Researcher: The target is the polymerase nucleotidyl transferase domain-containing protein from Candidatus Marsarchaeota: MVKAKSAIESQKRMAEVAKQIVEKVSEHFPIIEVRVFGSRARGDYLDTSDLDLIFVFEKLDAPKIELVQKISRFIKGNVDFLVMQKDEAQNSALVKSSKLLWDKQKGFDLTVFEC

The starting nanobody is: QVQLQESGGGLVQAGGSLRLSCAASGFTVSNQSVGWYRQAPGKEREFVAAINSGGETDYADSVKGRFTISRDNAKNTVYLQMNSLKPEDTAVYYCAALGLLRGLYSLYWGQGTQVTVSS

Backbone model:
Amino acid sequence: MVKAKSAIESQKRMAEVAKQIVEKVSEHFPIIEVRVFGSRARGDYLDTSDLDLIFVFEKLDAPKIELVQKISRFIKGNVDFLVMQKDEAQNSALVKSSKLLWDKQKGFDLTVFEC
Amino acid sequence: QVQLQESGGGLVQAGGSLRLSCAASGFTVSNQSVGWYRQAPGKEREFVAAINSGGETDYADSVKGRFTISRDNAKNTVYLQMNSLKPEDTAVYYCAALGLLRGLYSLYWGQGTQVTVSS
């Protein structure tokens, strides 16, 4: 009971962190999709677990390392991330096991943090 | 293992200067993006400055022209020269390195150093 409530509260904090990051990144970069992978996507998280994100672009307009460096300005907390182009994401085993967090047309799907 | 140790913080009067140092171990600062972030009381941690592997620098608008980031590869250290300090610059300053491990990018944080600017 207490441990489950603590883990649920950790997920709620992480959802807010993720939402803030995506809002800032989407304001500055033409991302079309953000996905969650790793322990948070699988639902086997702990309250200290990292948040793993994939920022998907329709087309990369700069080298990945430049985009990563600029995106890092908006990262806070224990967050790991990747940058992918849409065609790369479509062929990625990592993306196949990931869950959708945000889509440019649909907005946020925070149910990834409710599992 | 990556470790970042900040130093050089302290109390300074408005208009003064400080130089912060970030000594790195477990990686080479010239191979990574390394930067400074700060967190003022009651506020979110915010970006201040970064220097990438190619030596290109980037600054938050609020510090441009007053702060300079630099790197000493021989000492594996990154510096933040802070001039014309304002009370609004009061914060804990954190060094951070952008690392790549197992195909993932992460920010690795130091412990922080307090900067207090008195009016």

Modeller: Every structure and effect on binding described here comes from computation, not from an experiment.

Researcher: Numbering each chain sequentially, the first edit is L104E, in CDR3, where the binder's Leu104 rests against the target's Phe37 and Leu82. What happens?

Modeller: The mutant ranks far worse than the start and has no reliable pose. A charged carboxylate probably suits these hydrophobic neighbours poorly.

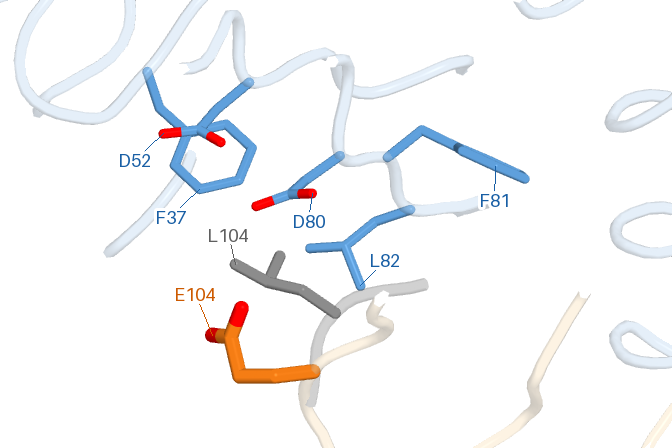
L104E overlaid on the earlier pose near target Phe37 and Leu82, with the old side chain gray, the new one orange and target residues blue. In every panel, a dashed line is a polar contact in that particular model; the description keeps to bonds found in a majority of the models.

Researcher: In CDR2, Asp58 forms a salt bridge with target Arg73. What does D58A do?

Modeller: It is expected to reduce affinity sharply. No dependable pose emerges, but alanine cannot pair with arginine, which suggests that the bridge matters. The start remains the best design so far.

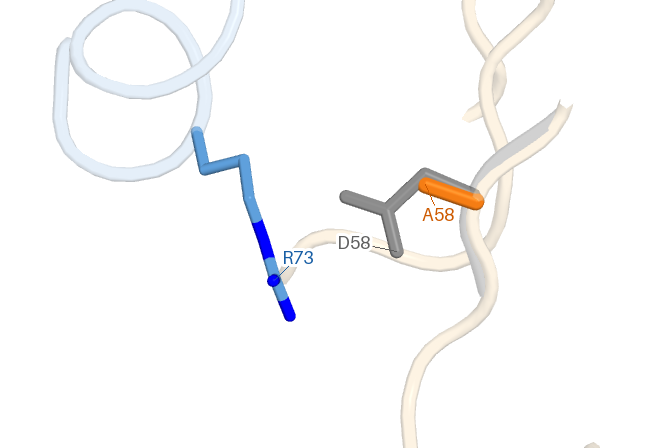
D58A overlaid on the earlier pose, beside target Arg73.

Researcher: Leu98, in CDR3, touches the target's Val68, Gln69 and Phe81. How does L98I fare?

Modeller: It ranks worse, and its placement is uncertain. Isoleucine is similarly hydrophobic but branches nearer the backbone, so shape seems to count here.

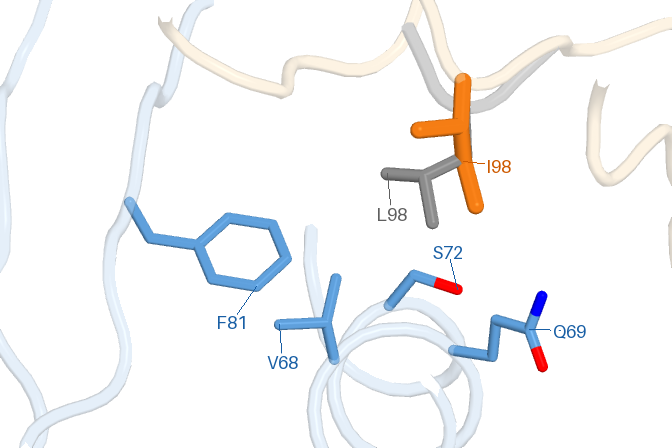
L98I overlaid on the earlier pose, among target Val68, Gln69 and Phe81.

Researcher: And the same exchange, L104I, at the leucine touching target Phe37 and Leu82?

Modeller: That is computed to be favorable, giving a new best design so far. Ile104 keeps the Phe37 contact and meets target Asp80 in place of Leu82, while the binder's Trp109 gains a hydrogen bond to the backbone of target Gly77. The different branching may seat the loop more comfortably.

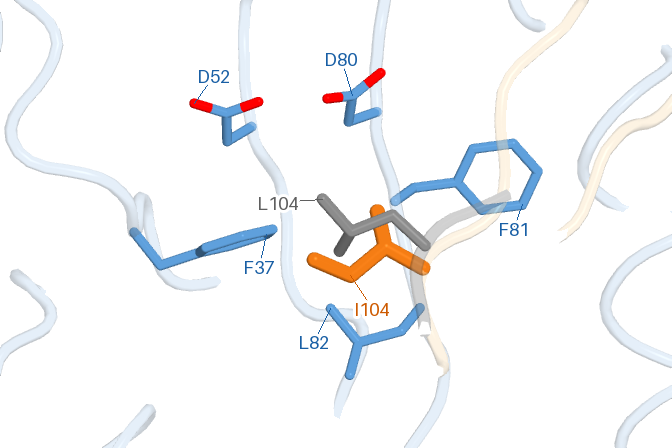
L104I with target Phe37, Asp80 and Leu82.

Researcher: With Ile104 in place, what about L98N, at the leucine against target Val68, Gln69 and Phe81?

Modeller: The modelled interaction gets much weaker, with no trustworthy pose. A polar amide is probably a poor partner for valine and phenylalanine, and Leu98 stays.

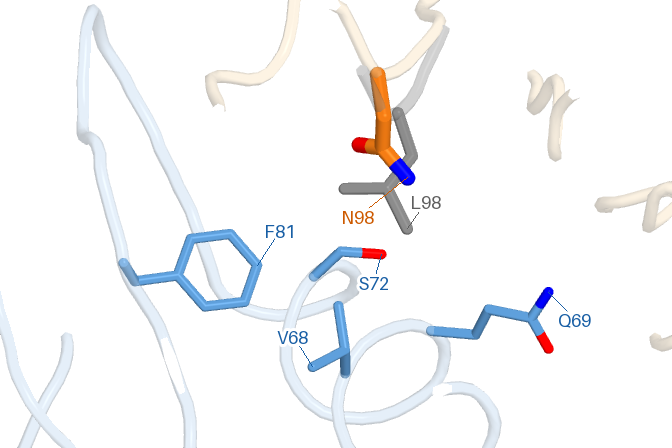
L98N overlaid on the earlier pose, near target Val68, Gln69 and Phe81.

Researcher: Ser106, also in CDR3, hydrogen-bonds to target Asp80. What comes of S106R?

Modeller: It is expected to enhance affinity and is carried forward with Ile104. Arg106 makes a salt bridge with Asp80, and that charge pairing is the likely benefit. Elsewhere, binder Asp58 now packs against target Arg73, while binder Trp109 loses its hydrogen bond to target Gly77.

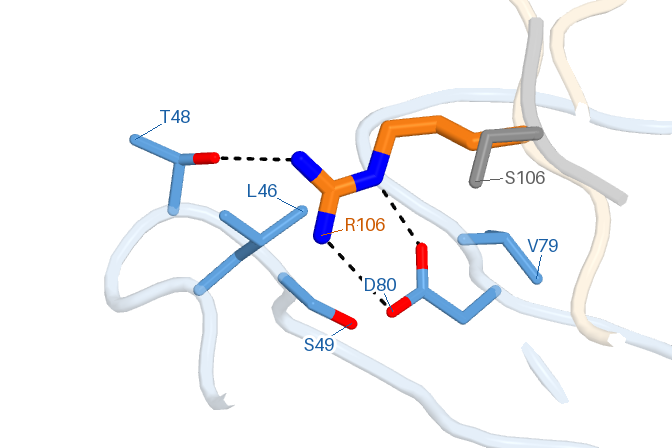
S106R with target Val79 and Asp80.

Researcher: What if R106Q puts glutamine where that arginine pairs with target Asp80?

Modeller: The mutant is far inferior by the score. Gln106 still touches Asp80, but has no charge to offer it, which probably explains the drop. Binder Ile104 also gains contact with target Leu82, and binder Tyr37 loses contact with target Arg73.

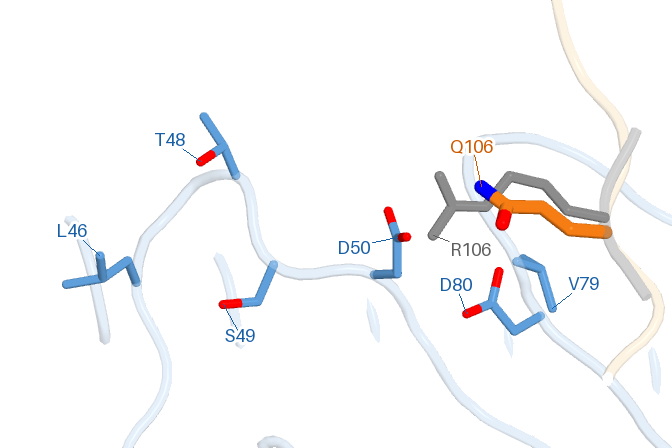
R106Q with target Ser49, Val79 and Asp80.

Researcher: Arg102 in CDR3 has no consistent contact with the target. How does R102Y compare?

Modeller: It ranks about the same and is not kept. Tyrosine finds no lasting partner either, so this side chain appears to contribute little.

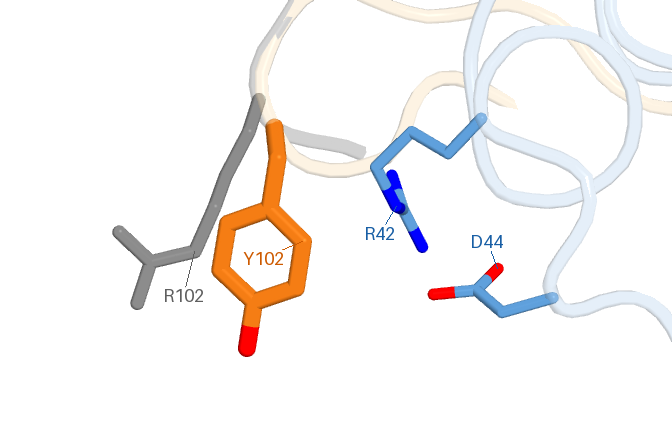
R102Y with target Arg42 and Asp44.

Researcher: And R106G, at the binder arginine bridging to target Asp80?

Modeller: That is computed to be strongly unfavorable, and the binder cannot be placed with confidence. Glycine has no side chain to make the salt bridge and may also loosen the loop.

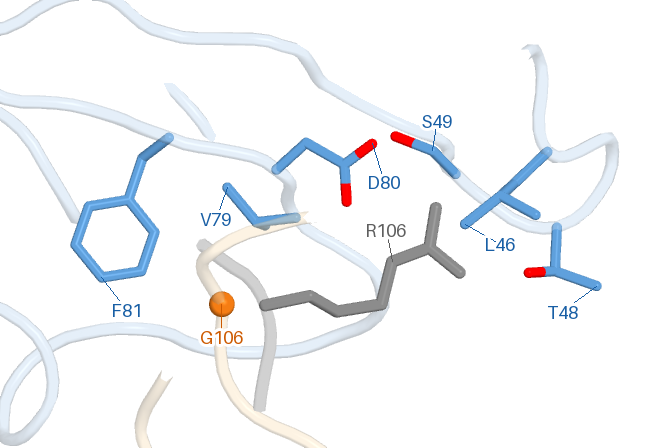
R106G overlaid on the earlier pose, near target Val79, Asp80 and Phe81.

Researcher: In CDR1, Ser33 lies against target Gln69. What does S33Y do?

Modeller: The modelled interaction gets stronger, so Tyr33 joins Ile104 and Arg106 in the best design so far. It reaches both Gln69 and Ser72 on the target, and its ring plausibly helps by covering more of that helix. The binder's Ser53 and Trp109 gain hydrogen bonds to target Gln69 and the Gly77 backbone, respectively, while binder Leu107 loses touch with Ser72.

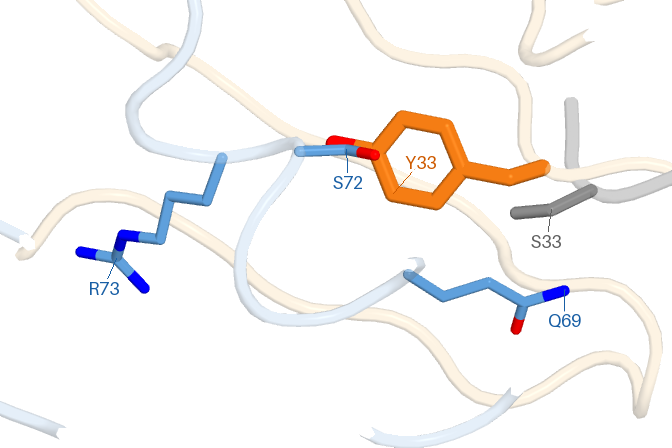
S33Y with target Gln69, Ser72 and Arg73.

Researcher: Tyr105 in CDR3 sits against target Ile65, Val68 and Phe81, and its backbone hydrogen-bonds to that of Phe81. What about Y105W?

Modeller: Predicted affinity is essentially unchanged, and Tyr105 stays. Tryptophan keeps the same contacts, including the backbone bond, so either aromatic side chain seems to serve.

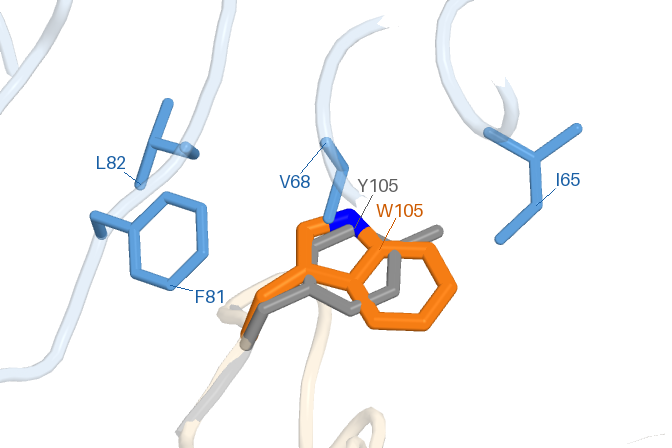
Y105W with target Ile65, Val68 and Phe81.

Researcher: How does Y33A fare, at the tyrosine lying on target Gln69 and Ser72?

Modeller: It ranks far worse. Ala33 touches only Gln69, and the hydrogen bonds from binder Ser53 and Trp109 disappear, although binder Leu107 regains target Ser72. This reverses the contact changes seen with tyrosine, supporting the idea that a large side chain helps seat the binder.

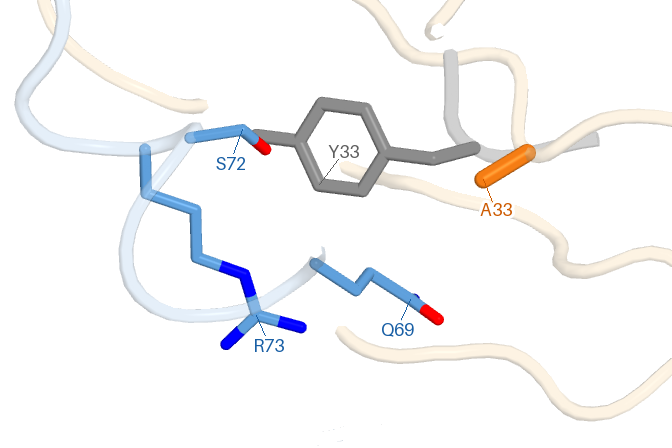
Y33A with target Gln69, Ser72 and Arg73.

Researcher: L98Y puts a ring where leucine meets target Val68, Gln69 and Phe81. What is the result?

Modeller: It is expected to reduce affinity greatly. There is no reliable pose to inspect, but tyrosine may be too bulky for the space that leucine fills.

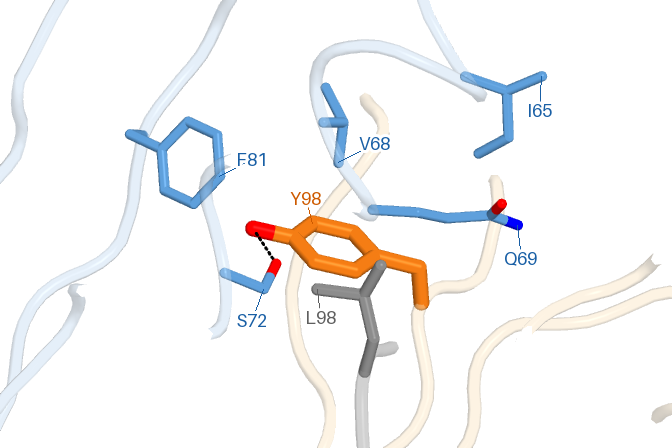
L98Y with target Val68, Gln69 and Phe81.

Researcher: Tyr59 in CDR2 only grazes target Arg73. What does Y59H change?

Modeller: The mutant is about level by the score, so Tyr59 remains. Histidine brushes Arg73 just as lightly, as one might expect at the rim of an interface.

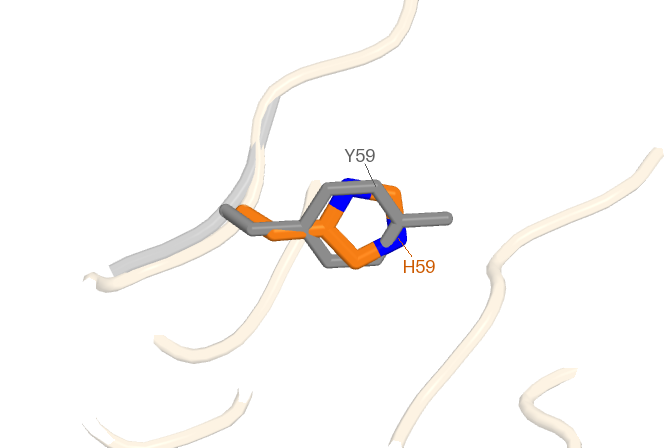
Y59H, with no target residue close enough to be drawn.

Researcher: What about L98Q, again at the leucine contacting target Val68, Gln69 and Phe81?

Modeller: It is computed to be highly unfavorable. Gln98 keeps Val68 and hydrogen-bonds to target Ser72, but no longer touches Gln69 or Phe81. The polar bond apparently cannot repay the lost packing.

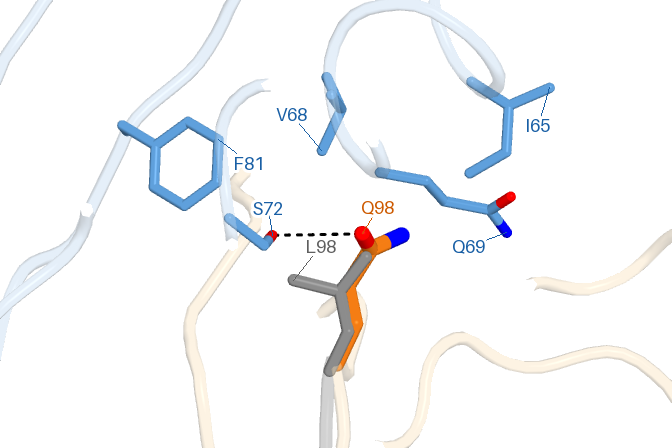
L98Q with target Val68, Gln69, Ser72 and Phe81.

Researcher: R106I places a hydrophobic side chain at the arginine paired with target Asp80. How does it rank?

Modeller: Far worse. Ile106 has no stable partner, and the binder shifts. Its Leu98 leaves target Gln69 and Phe81, and its Ile104 leaves target Phe37. In the framework, Glu44 picks up target Val17 and Gly77, and Arg45 forms a backbone-to-backbone hydrogen bond with Gly77. These contacts seem a poor exchange for the salt bridge and CDR3 packing.

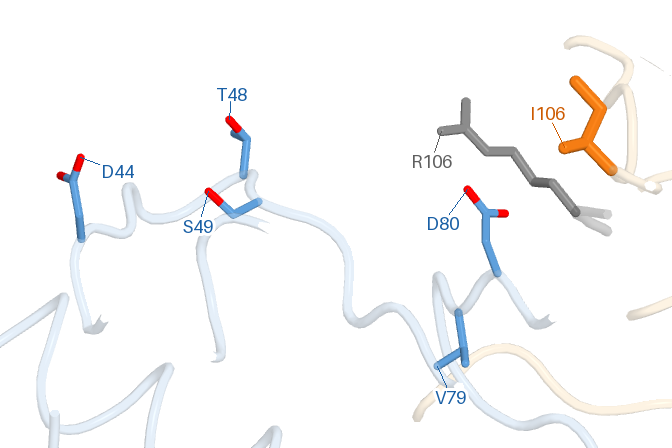
R106I with target Ser49, Val79 and Asp80.

Researcher: And R106N, at that same salt bridge to target Asp80?

Modeller: The modelled interaction gets weaker, so Arg106 stays. Asn106 touches Asp80 without pairing charges, which is the likely cost. The contacts do not explain why asparagine loses less than glutamine.

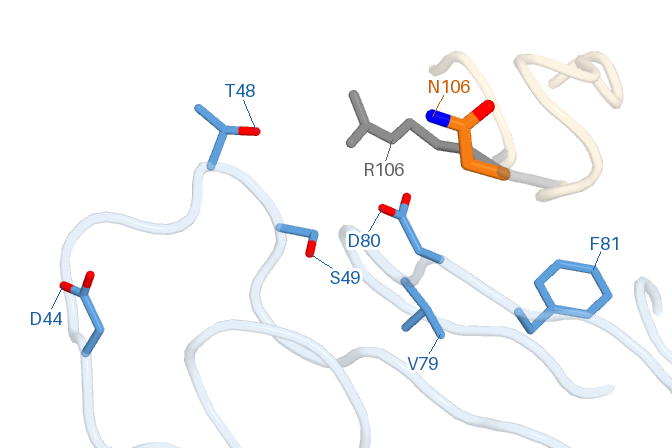
R106N with target Val79, Asp80 and Phe81.

Researcher: What does L98W do where leucine nestles against target Val68, Gln69 and Phe81?

Modeller: It is much inferior by the score and yields no convincing pose. Like tyrosine, tryptophan probably crowds the site.

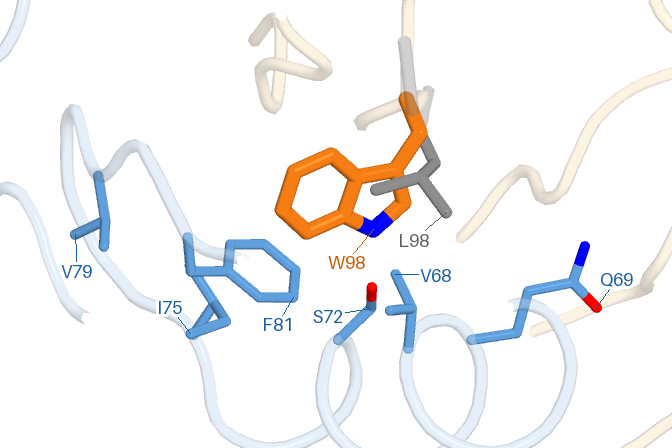
L98W overlaid on the earlier pose, among target Val68, Gln69, Ser72 and Phe81.

Researcher: Which design ranks best overall?

Modeller: The one combining S33Y, L104I and S106R, which ranks far better than the start and has a confidently predicted interface: QVQLQESGGGLVQAGGSLRLSCAASGFTVSNQYVGWYRQAPGKEREFVAAINSGGETDYADSVKGRFTISRDNAKNTVYLQMNSLKPEDTAVYYCAALGLLRGIYRLYWGQGTQVTVSS

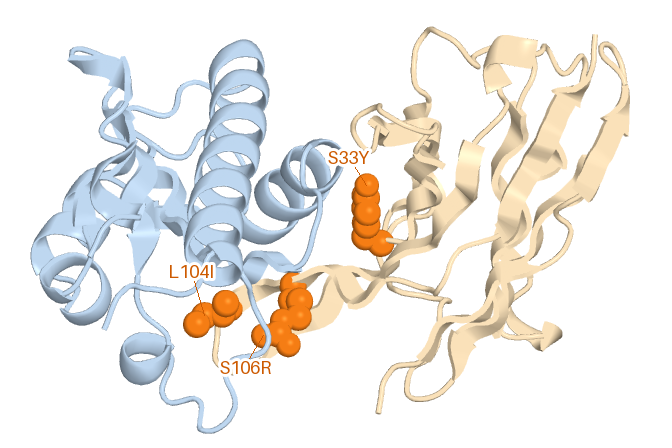
The final complex, with the target pale blue, the binder pale orange and the side chains that differ from the start as orange spheres.

Researcher: What does this target want from a binder?

Modeller: The predictions favor a CDR3 whose hydrophobic side chains match the target in shape. Binder position 98 prefers leucine against target Val68, Gln69 and Phe81, while 104 prefers isoleucine against target Phe37. Position 105 accepts tyrosine or tryptophan over target Ile65, Val68 and Phe81. In CDR1, tyrosine at 33 is favored beside target Gln69 and Ser72.

They also favor paired charges, with binder Arg106 facing target Asp80 and binder Asp58 facing target Arg73. The framework's Tyr37, Glu44, Phe47 and Trp109 meet target Ser72, Lys76, Arg73 and Gly77, respectively, though no edit tests them directly.

The modelled results argue against polar, aromatic or beta-branched residues at binder position 98, glutamate at 104, uncharged residues at 106, alanine at 58 and small side chains at 33. Positions 59 and 102 appear to matter little, on the evidence of one edit each.